Our target was a DUF6527 family protein from Gammaproteobacteria.

Target sequence: MIWLARIWAAIRKVVSRWFETELRTYRVEGDTLPKYIHSNHLIHLVDDGESWSAAFMCPCGCGDVLEVALIKNARQSWTLSVDAENRPTLHPSIWRTTGCRSHFWIRKGHIHWCGKTG

Starting minibinder: GIKNPPTEEDVYRLLKEDPRGGLKLLKFVLKQMARETKDPEEKRALEAAIKVVKFFEKNYEDELIELFKAQ

Folding the sequences together gives this model.
Amino acid sequence: MIWLARIWAAIRKVVSRWFETELRTYRVEGDTLPKYIHSNHLIHLVDDGESWSAAFMCPCGCGDVLEVALIKNARQSWTLSVDAENRPTLHPSIWRTTGCRSHFWIRKGHIHWCGKTG
Amino acid sequence: GIKNPPTEEDVYRLLKEDPRGGLKLLKFVLKQMARETKDPEEKRALEAAIKVVKFFEKNYEDELIELFKAQ
């Protein structure tokens, strides 16, 4: 019954895509995050005309809000690029040392997991 | 926490090299500490420190010029 297995695999693939995080960038002026952050948004805080931070819900589903610095010339800082469809790319990867200990890249709005945590 | 966070040394270095960027980095670090602390007195102190940094950001140009001229 190979075709039934193929149908089942296709259903699982479609259902998994429904729950897959695809991020869009949402620009906010200032240094203060919105009270609520949509799970499909990466908040780009722009302070005094310059990128300051990126914040987003941890893609593992733990409920934590993650925030990284986008400050030019800082050694331990990230870079954010946004494409024409508002999809963010962050460099380098995000590697949590606490909580869920997730390790992932954000590329063109998609999460690319770096294998097992620590 | 996230691996390789900004350090105190990173803040001091940037303040000397790019004072406006250094204040923004300091503000970022203080906000992260305030989010993470479970001590309400520490949280209030950190929030007060953030207000002082924001004051310097708003009124910074003249004070910074004078400060770094004195070095």

Every structure and every verdict on binding here came from a computed prediction of the interface, and none from measurement.

We began with P6N, R13W and G21L. The binder's loop residue Pro6 lay against target Gln76, Arg13 in helix 1 hydrogen-bonded to the backbone of target Asn73 beside the like-charged Arg75, and Gly21 in helix 2 grazed target Ile71. Predicted engagement of the target waned, so the starting design stayed the baseline. Asn6 bonded to the Gln76 backbone, Trp13 rested on Arg75, and Leu21 reached Ile71 and Lys72. The lost Asn73 bond or the loss of proline's stiffness may have outweighed these contacts.

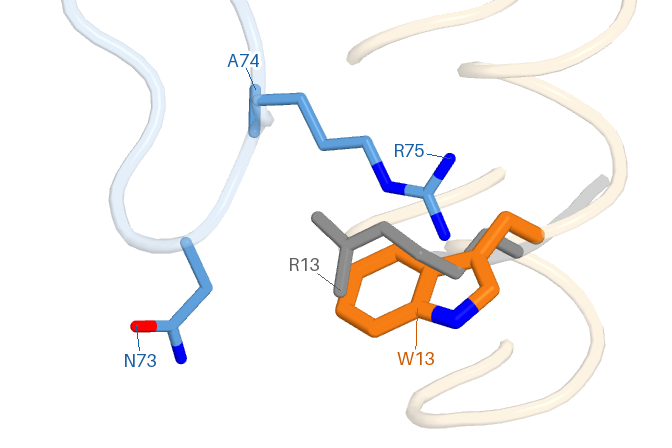
R13W beside target Asn73, Ala74 and Arg75, with the old side chain gray, the new one orange and target residues blue. Dashes in these pictures mark polar contacts in a single prediction; only those that persist from model to model count as bonds in the text.

Next we evaluated D10S, F28N and R35I. Binder Asp10 brushed target Arg75 and Gln76. In helix 2, Phe28 sat on the target's Trp52, Ser53, Glu67, Val68 and Ala69, while Arg35 paired with Glu67 and bonded to the Val65 backbone. This binder was predicted to bind far more weakly than the baseline, and had no reliable pose. I suspected position 28, since a small polar amide is a poor substitute for a ring covering so much surface.

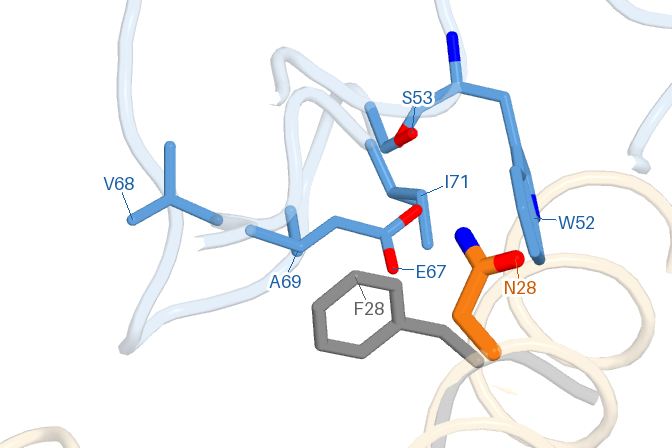
F28N laid onto the earlier pose, with target Trp52, Ser53, Glu67, Val68, Ala69 and Ile71.

Round three combined F28N with R13T and L14K, in helix 1, where Arg13 met target Asn73 and Arg75, and Leu14 met Asn73 and Ala74. According to the model, the combination likely diminished binding severely. Again no dependable complex emerged. Losing Phe28 was the common thread, though burying a lysine at 14 could also have been costly.

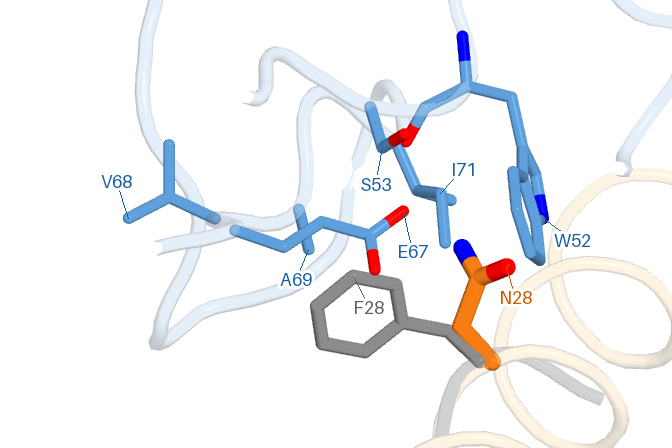
F28N overlaid on the earlier pose, near target Trp52, Ser53 and Glu67 to Ala69.

Then came K24L alone. Binder Lys24, in helix 2, formed a salt bridge with target Asp47, leaned on Trp52 and made a backbone hydrogen bond with it. In our screen, the change was predicted to weaken binding. Leu24 kept that bond and touched Glu50, Trp52 and Ile71. In this setting, the extra packing apparently did not repay the lost charge pair.

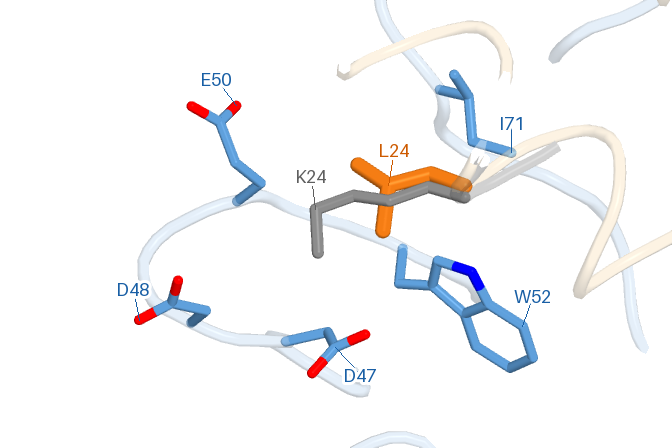
K24L among target Asp47, Asp48, Glu50, Trp52 and Ile71.

K3V took us to the binder's N-terminal loop, where Lys3 lay along target Trp95 and Thr97 and paired backbone to backbone with Trp95. Were the binder to take on this change, the expected result would be a large loss of binding. The loop relocated: Val3 paired with target Glu67 and touched Val68, Trp78 and Ile94, while binder Gly1 left Thr97 and Thr98 for Val65 and Glu67. Valine may have favored that greasier site, pulling the loop out of a better alignment.

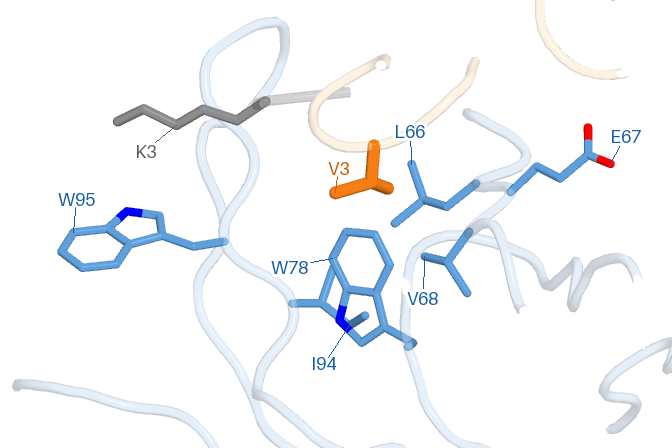
K3V with the old binder laid onto the new pose, near target Glu67, Val68, Trp78, Ile94 and Trp95.

Round six was E57R. The binder's Glu57, in helix 3, sat close to two like charges, target Asp31 and Asp47. The variant's computed engagement of the target declined. Arg57 did find a salt bridge with Asp48, but binder Lys24 switched from Asp47 to Glu50 and lost its bond to Trp52, and Phe28 left Ser53. Reversing the charge seemingly unsettled helix 2.

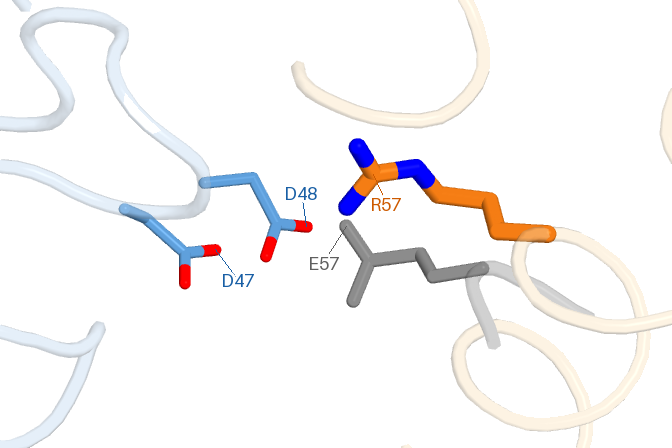
E57R beside target Asp47 and Asp48.

We then evaluated E57R together with I2L and K3F. Binder Ile2 nestled against target Trp78 and Ile94, and Lys3 ran along Trp95. Predicted binding fell far below the baseline. Leu2 moved to Trp95, Phe3 spread over a patch including Val68, Trp78 and Ile94, and Arg57 had no stable partner. Although Phe3 kept the backbone pairing with Trp95, Gly1 again lost Thr97 and Thr98, suggesting that placement of the loop mattered more than added hydrophobic contact.

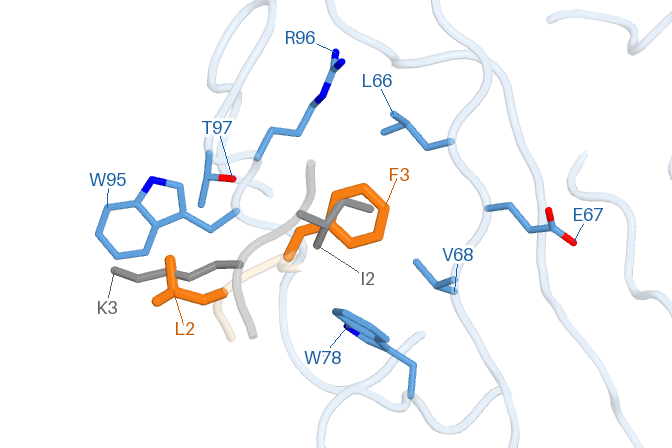
K3F and I2L near target Val68, Trp78, Trp95 and Thr97.

Round eight brought L25F, K27F and Q32N, all in helix 2. Leu25 touched target Ile71 and Ala74, Lys27 lay on Trp52 and bridged Asp31 and Asp47, and Gln32 hydrogen-bonded to Glu67. The model said these changes likely cut binding sharply. It could not place the binder with any certainty. Crowding at 25, lost salt bridges at 27 and a shorter reach at 32 were all plausible causes.

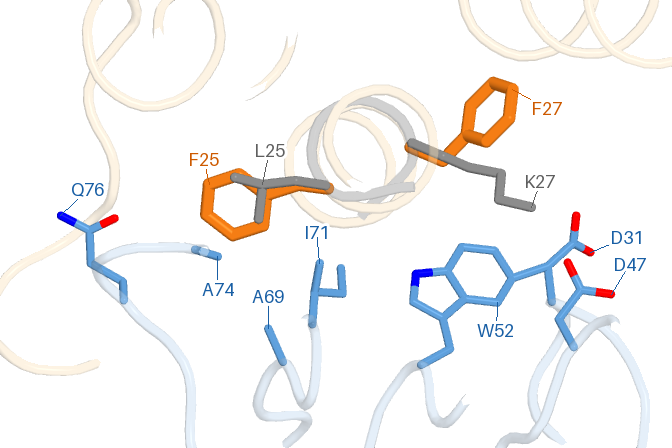
L25F and K27F with target Asp31, Asp47, Trp52, Ile71 and Ala74.

R35H replaced the binder arginine that held target Glu67 and the Val65 backbone. Our screen predicted about the same binding, and the baseline stood. His35 made no lasting contact, while binder Asp10 gained a bond to the backbone of target Arg75. Either that compensated, or the arginine had contributed little, as is common for exposed salt bridges.

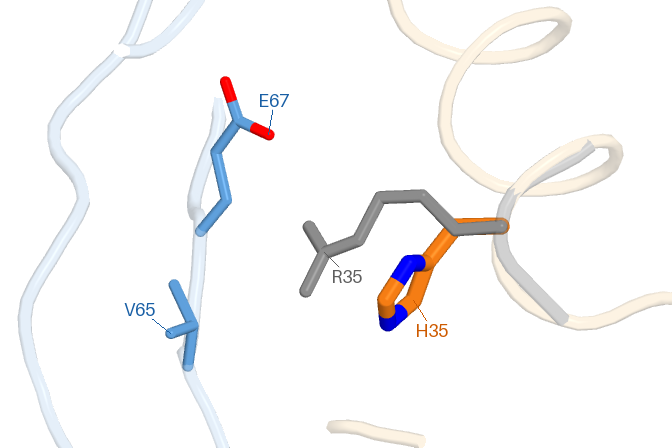
R35H beside target Val65 and Glu67.

Round ten tried L25M, K27Q and F28E, replacing the binder's leucine on target Ile71 and Ala74, its lysine between Asp31 and Asp47, and its ring beside Trp52. Adopting them would be expected to bring a steep loss of binding. No trustworthy pose was found. A glutamate at 28 would put negative charge near target Glu67, probably made worse by removing the neighboring lysine.

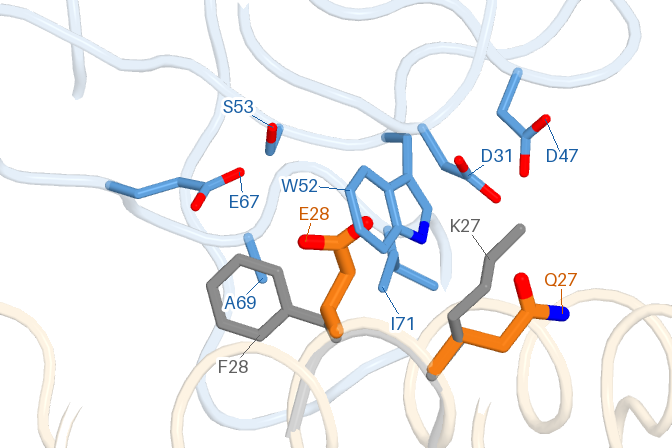
F28E and K27Q laid onto the earlier pose, with target Asp31, Asp47, Trp52 and Glu67.

E57L returned to the binder glutamate near target Asp31 and Asp47. Modelled engagement of the target dropped. Leu57 found no consistent partner, and although Phe28 picked up Ile71, it left Ser53, while Lys24 again traded Asp47 and its Trp52 bond for Glu50. Glu57 may have helped hold that lysine in position.

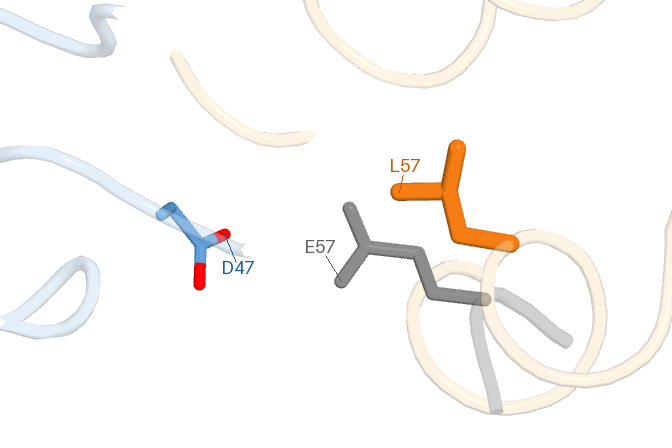
E57L near target Asp47.

Next we evaluated Q32G, which removed the binder side chain bonded to target Glu67. This binder was predicted to bind more weakly than the baseline. Gly32 made no regular contact, and Arg35 lost its bond to the Val65 backbone. The missing Glu67 bond and glycine's tendency to loosen a helix could each explain the result.

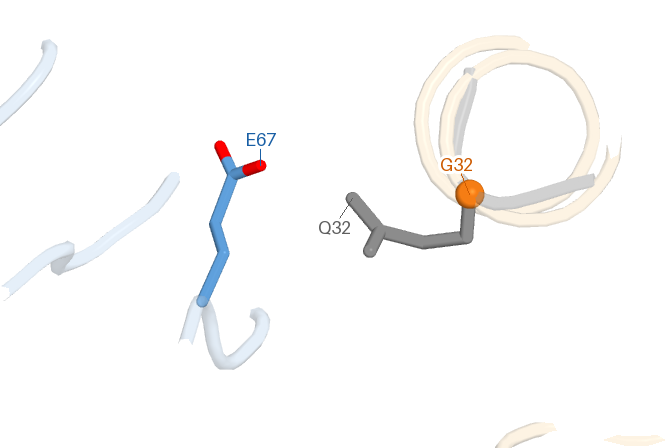
Q32G beside target Glu67.

Round thirteen made D10Y, L14M and K31R. Binder Asp10 skimmed target Arg75 and Gln76, Leu14 covered Asn73 and Ala74, and Lys31 in helix 2 touched Trp52 and held Asp31 by both side chain and backbone. By the model's account, binding likely suffered greatly. With no credible pose, there were no contacts to explain why, though two of the changes were chemically mild.

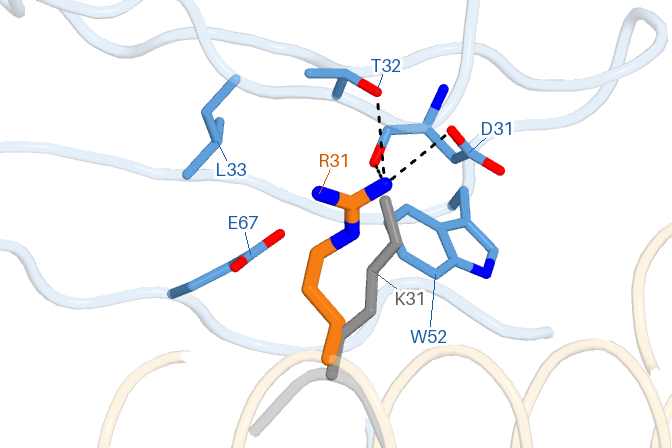
K31R with target Asp31, Thr32, Leu33, Trp52 and Glu67.

I2V, D18Y and K27Y followed. Binder Ile2 sat on target Trp78 and Ile94, the loop residue Asp18 just reached Lys72 and Asn73, and Lys27 bridged Asp31 and Asp47. Our screen predicted much weaker binding. The binder's position was again unresolved. Every variant lacking Lys27 had fared this way, hinting that its charge mattered, but it had never been changed alone.

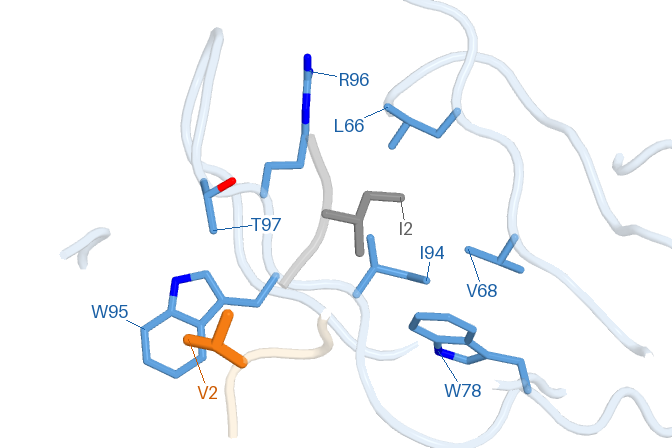
I2V laid onto the earlier pose, near target Leu66, Val68, Trp78 and Ile94.

Round fifteen combined P5Q, K24L and E57Q. Binder Pro5 hardly reached target Gln76, Lys24 paired with Asp47 beside Trp52, and Glu57 faced Asp31 and Asp47. Were the binder to take on all three, the predicted result would be an improvement in binding, and this became the baseline. Gln5 bonded to the backbone of target Glu67 and lay on Trp78. Leu24 packed against Asp47, Glu50 and Trp52, keeping the backbone bond, and Gln57 lightly touched Asp47. Binder Ile2 gained Leu66, Pro6 gained Ala69, and Lys31 moved its salt bridge from Asp31 to Glu67.

Remember that K24L alone had been unfavorable. Perhaps neutralizing position 57 paid off once there was no Lys24 to support, or perhaps Gln5 supplied the gain by securing the loop. This round could not separate the two.

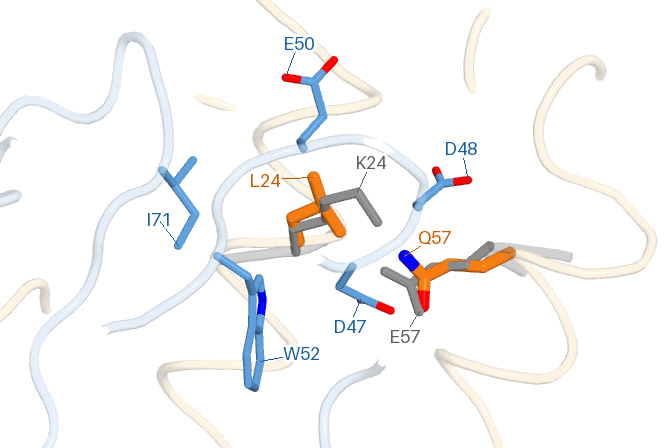
K24L and E57Q among target Asp47, Asp48, Glu50, Trp52 and Ile71.

On that baseline we made Q5M, P6R and R20S. Binder Gln5 held target Glu67 and Trp78, Pro6 touched Ala69 and Gln76, and Arg20 in helix 2 bound Asp48 through a salt bridge and a hydrogen bond. Predicted engagement of the target collapsed. No convincing pose remained, possibly because the loop lost both a polar anchor and its rigid proline while helix 2 lost a charge pair.

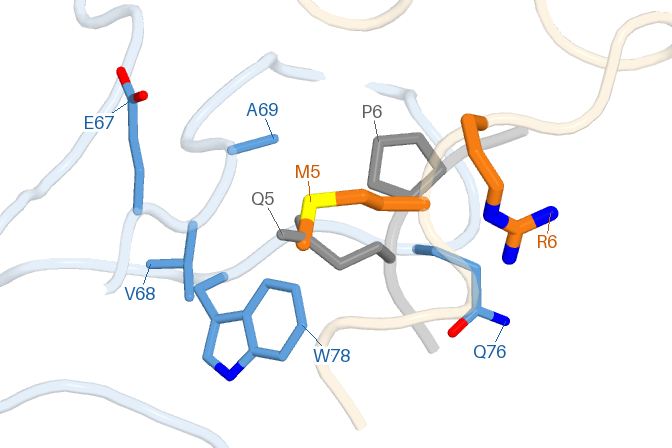
Q5M and P6R near target Glu67, Val68, Ala69, Gln76 and Trp78.

We evaluated those loop positions again with Q5H and P6R, adding L14S at the binder leucine over target Asn73 and Ala74. This binder, too, was expected to bind far more weakly than the baseline. Its placement was uncertain. Arg20 was intact this time, which pointed toward the loop changes, although serine would also strip packing from helix 1.

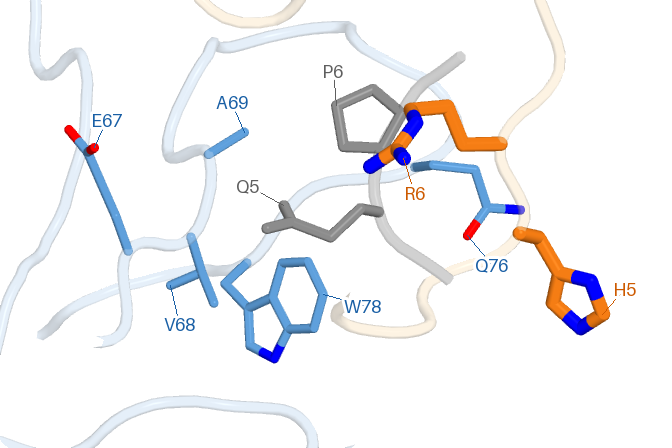
Q5H and P6R laid onto the earlier pose, near target Glu67, Ala69, Gln76 and Trp78.

Round eighteen was K54R, at the helix 3 lysine that formed a salt bridge with target Asp31. From what the model said, it likely enhanced binding, and we carried it forward. Arg54 kept the bridge, and binder Arg20 gained packing on target Glu50. Arginine's broad guanidinium group may have gripped the carboxylate better, though the contacts changed too little to confirm that.

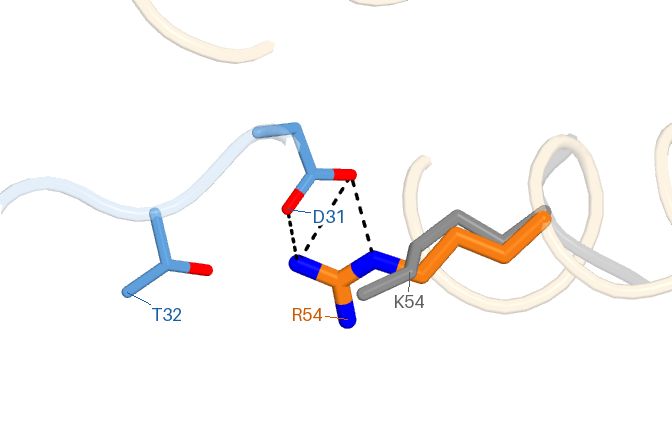
K54R beside target Asp31 and Thr32.

Then came D10A, R20I and Q32H. Binder Asp10 now rested on target Gln76, Arg20 paired with Asp48 and Glu50, and Gln32 bonded to Glu67. In our screen, the set was predicted to weaken binding. Ala10 scarcely reached Gln76, and neither Ile20 nor His32 held a partner. Binder Asn4 gained contacts with target Gln76, Ser77 and Trp78, but these apparently could not replace the lost bonds to acidic residues.

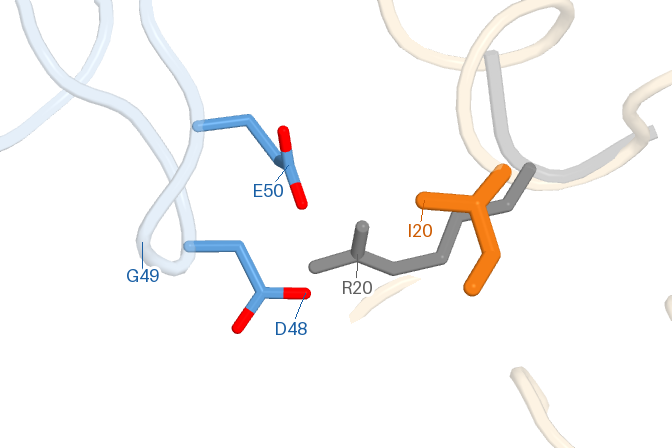
R20I near target Asp48, Gly49 and Glu50.

The best design overall was therefore that of round eighteen, carrying P5Q, K24L, K54R and E57Q. It had a confidently modelled interface and was predicted to bind far better than the start.

Final minibinder: GIKNQPTEEDVYRLLKEDPRGGLLLLKFVLKQMARETKDPEEKRALEAAIKVVRFFQKNYEDELIELFKAQ

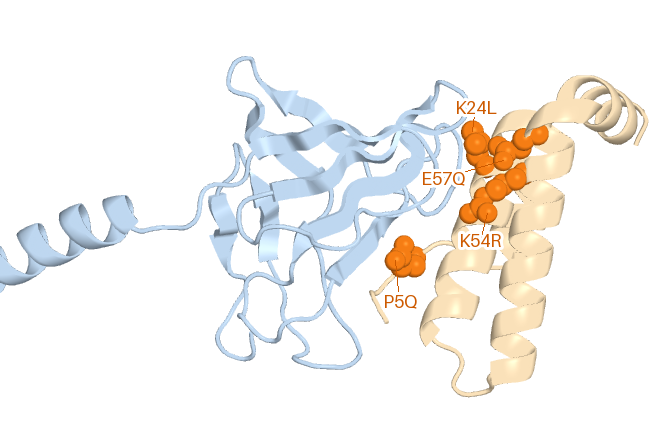
The whole final complex, with the target pale blue, the binder pale orange and the side chains that differ from the start as orange spheres.

So what did this target want? The predictions favored a nonpolar center on the binder: Phe28 across the target strands bearing Trp52 and Glu67 to Ala69, with Leu25 and Leu14 toward Ile71, Asn73 and Ala74. Around it they favored long polar or basic side chains facing the target's acids: Arg20 at Asp48 and Glu50, Lys27 at Asp31 and Asp47, Lys31 and Gln32 at Glu67, and Arg54 at Asp31. Of these, only positions 32 and 54 were changed alone, and the nearby Arg35 appeared replaceable.

They also favored an N-terminal loop with Gly1 and Lys3 paired to target Thr97 and Trp95, Ile2 on Trp78 and Ile94, and Gln5 and Pro6 alongside. Leu24 and Gln57 were favored only as a set with Gln5. On this evidence, I would avoid hydrophobic residues at 3, polar or acidic ones at 28, glycine at 32, losing the charge at 27, and changing 24 or 57 without considering the other.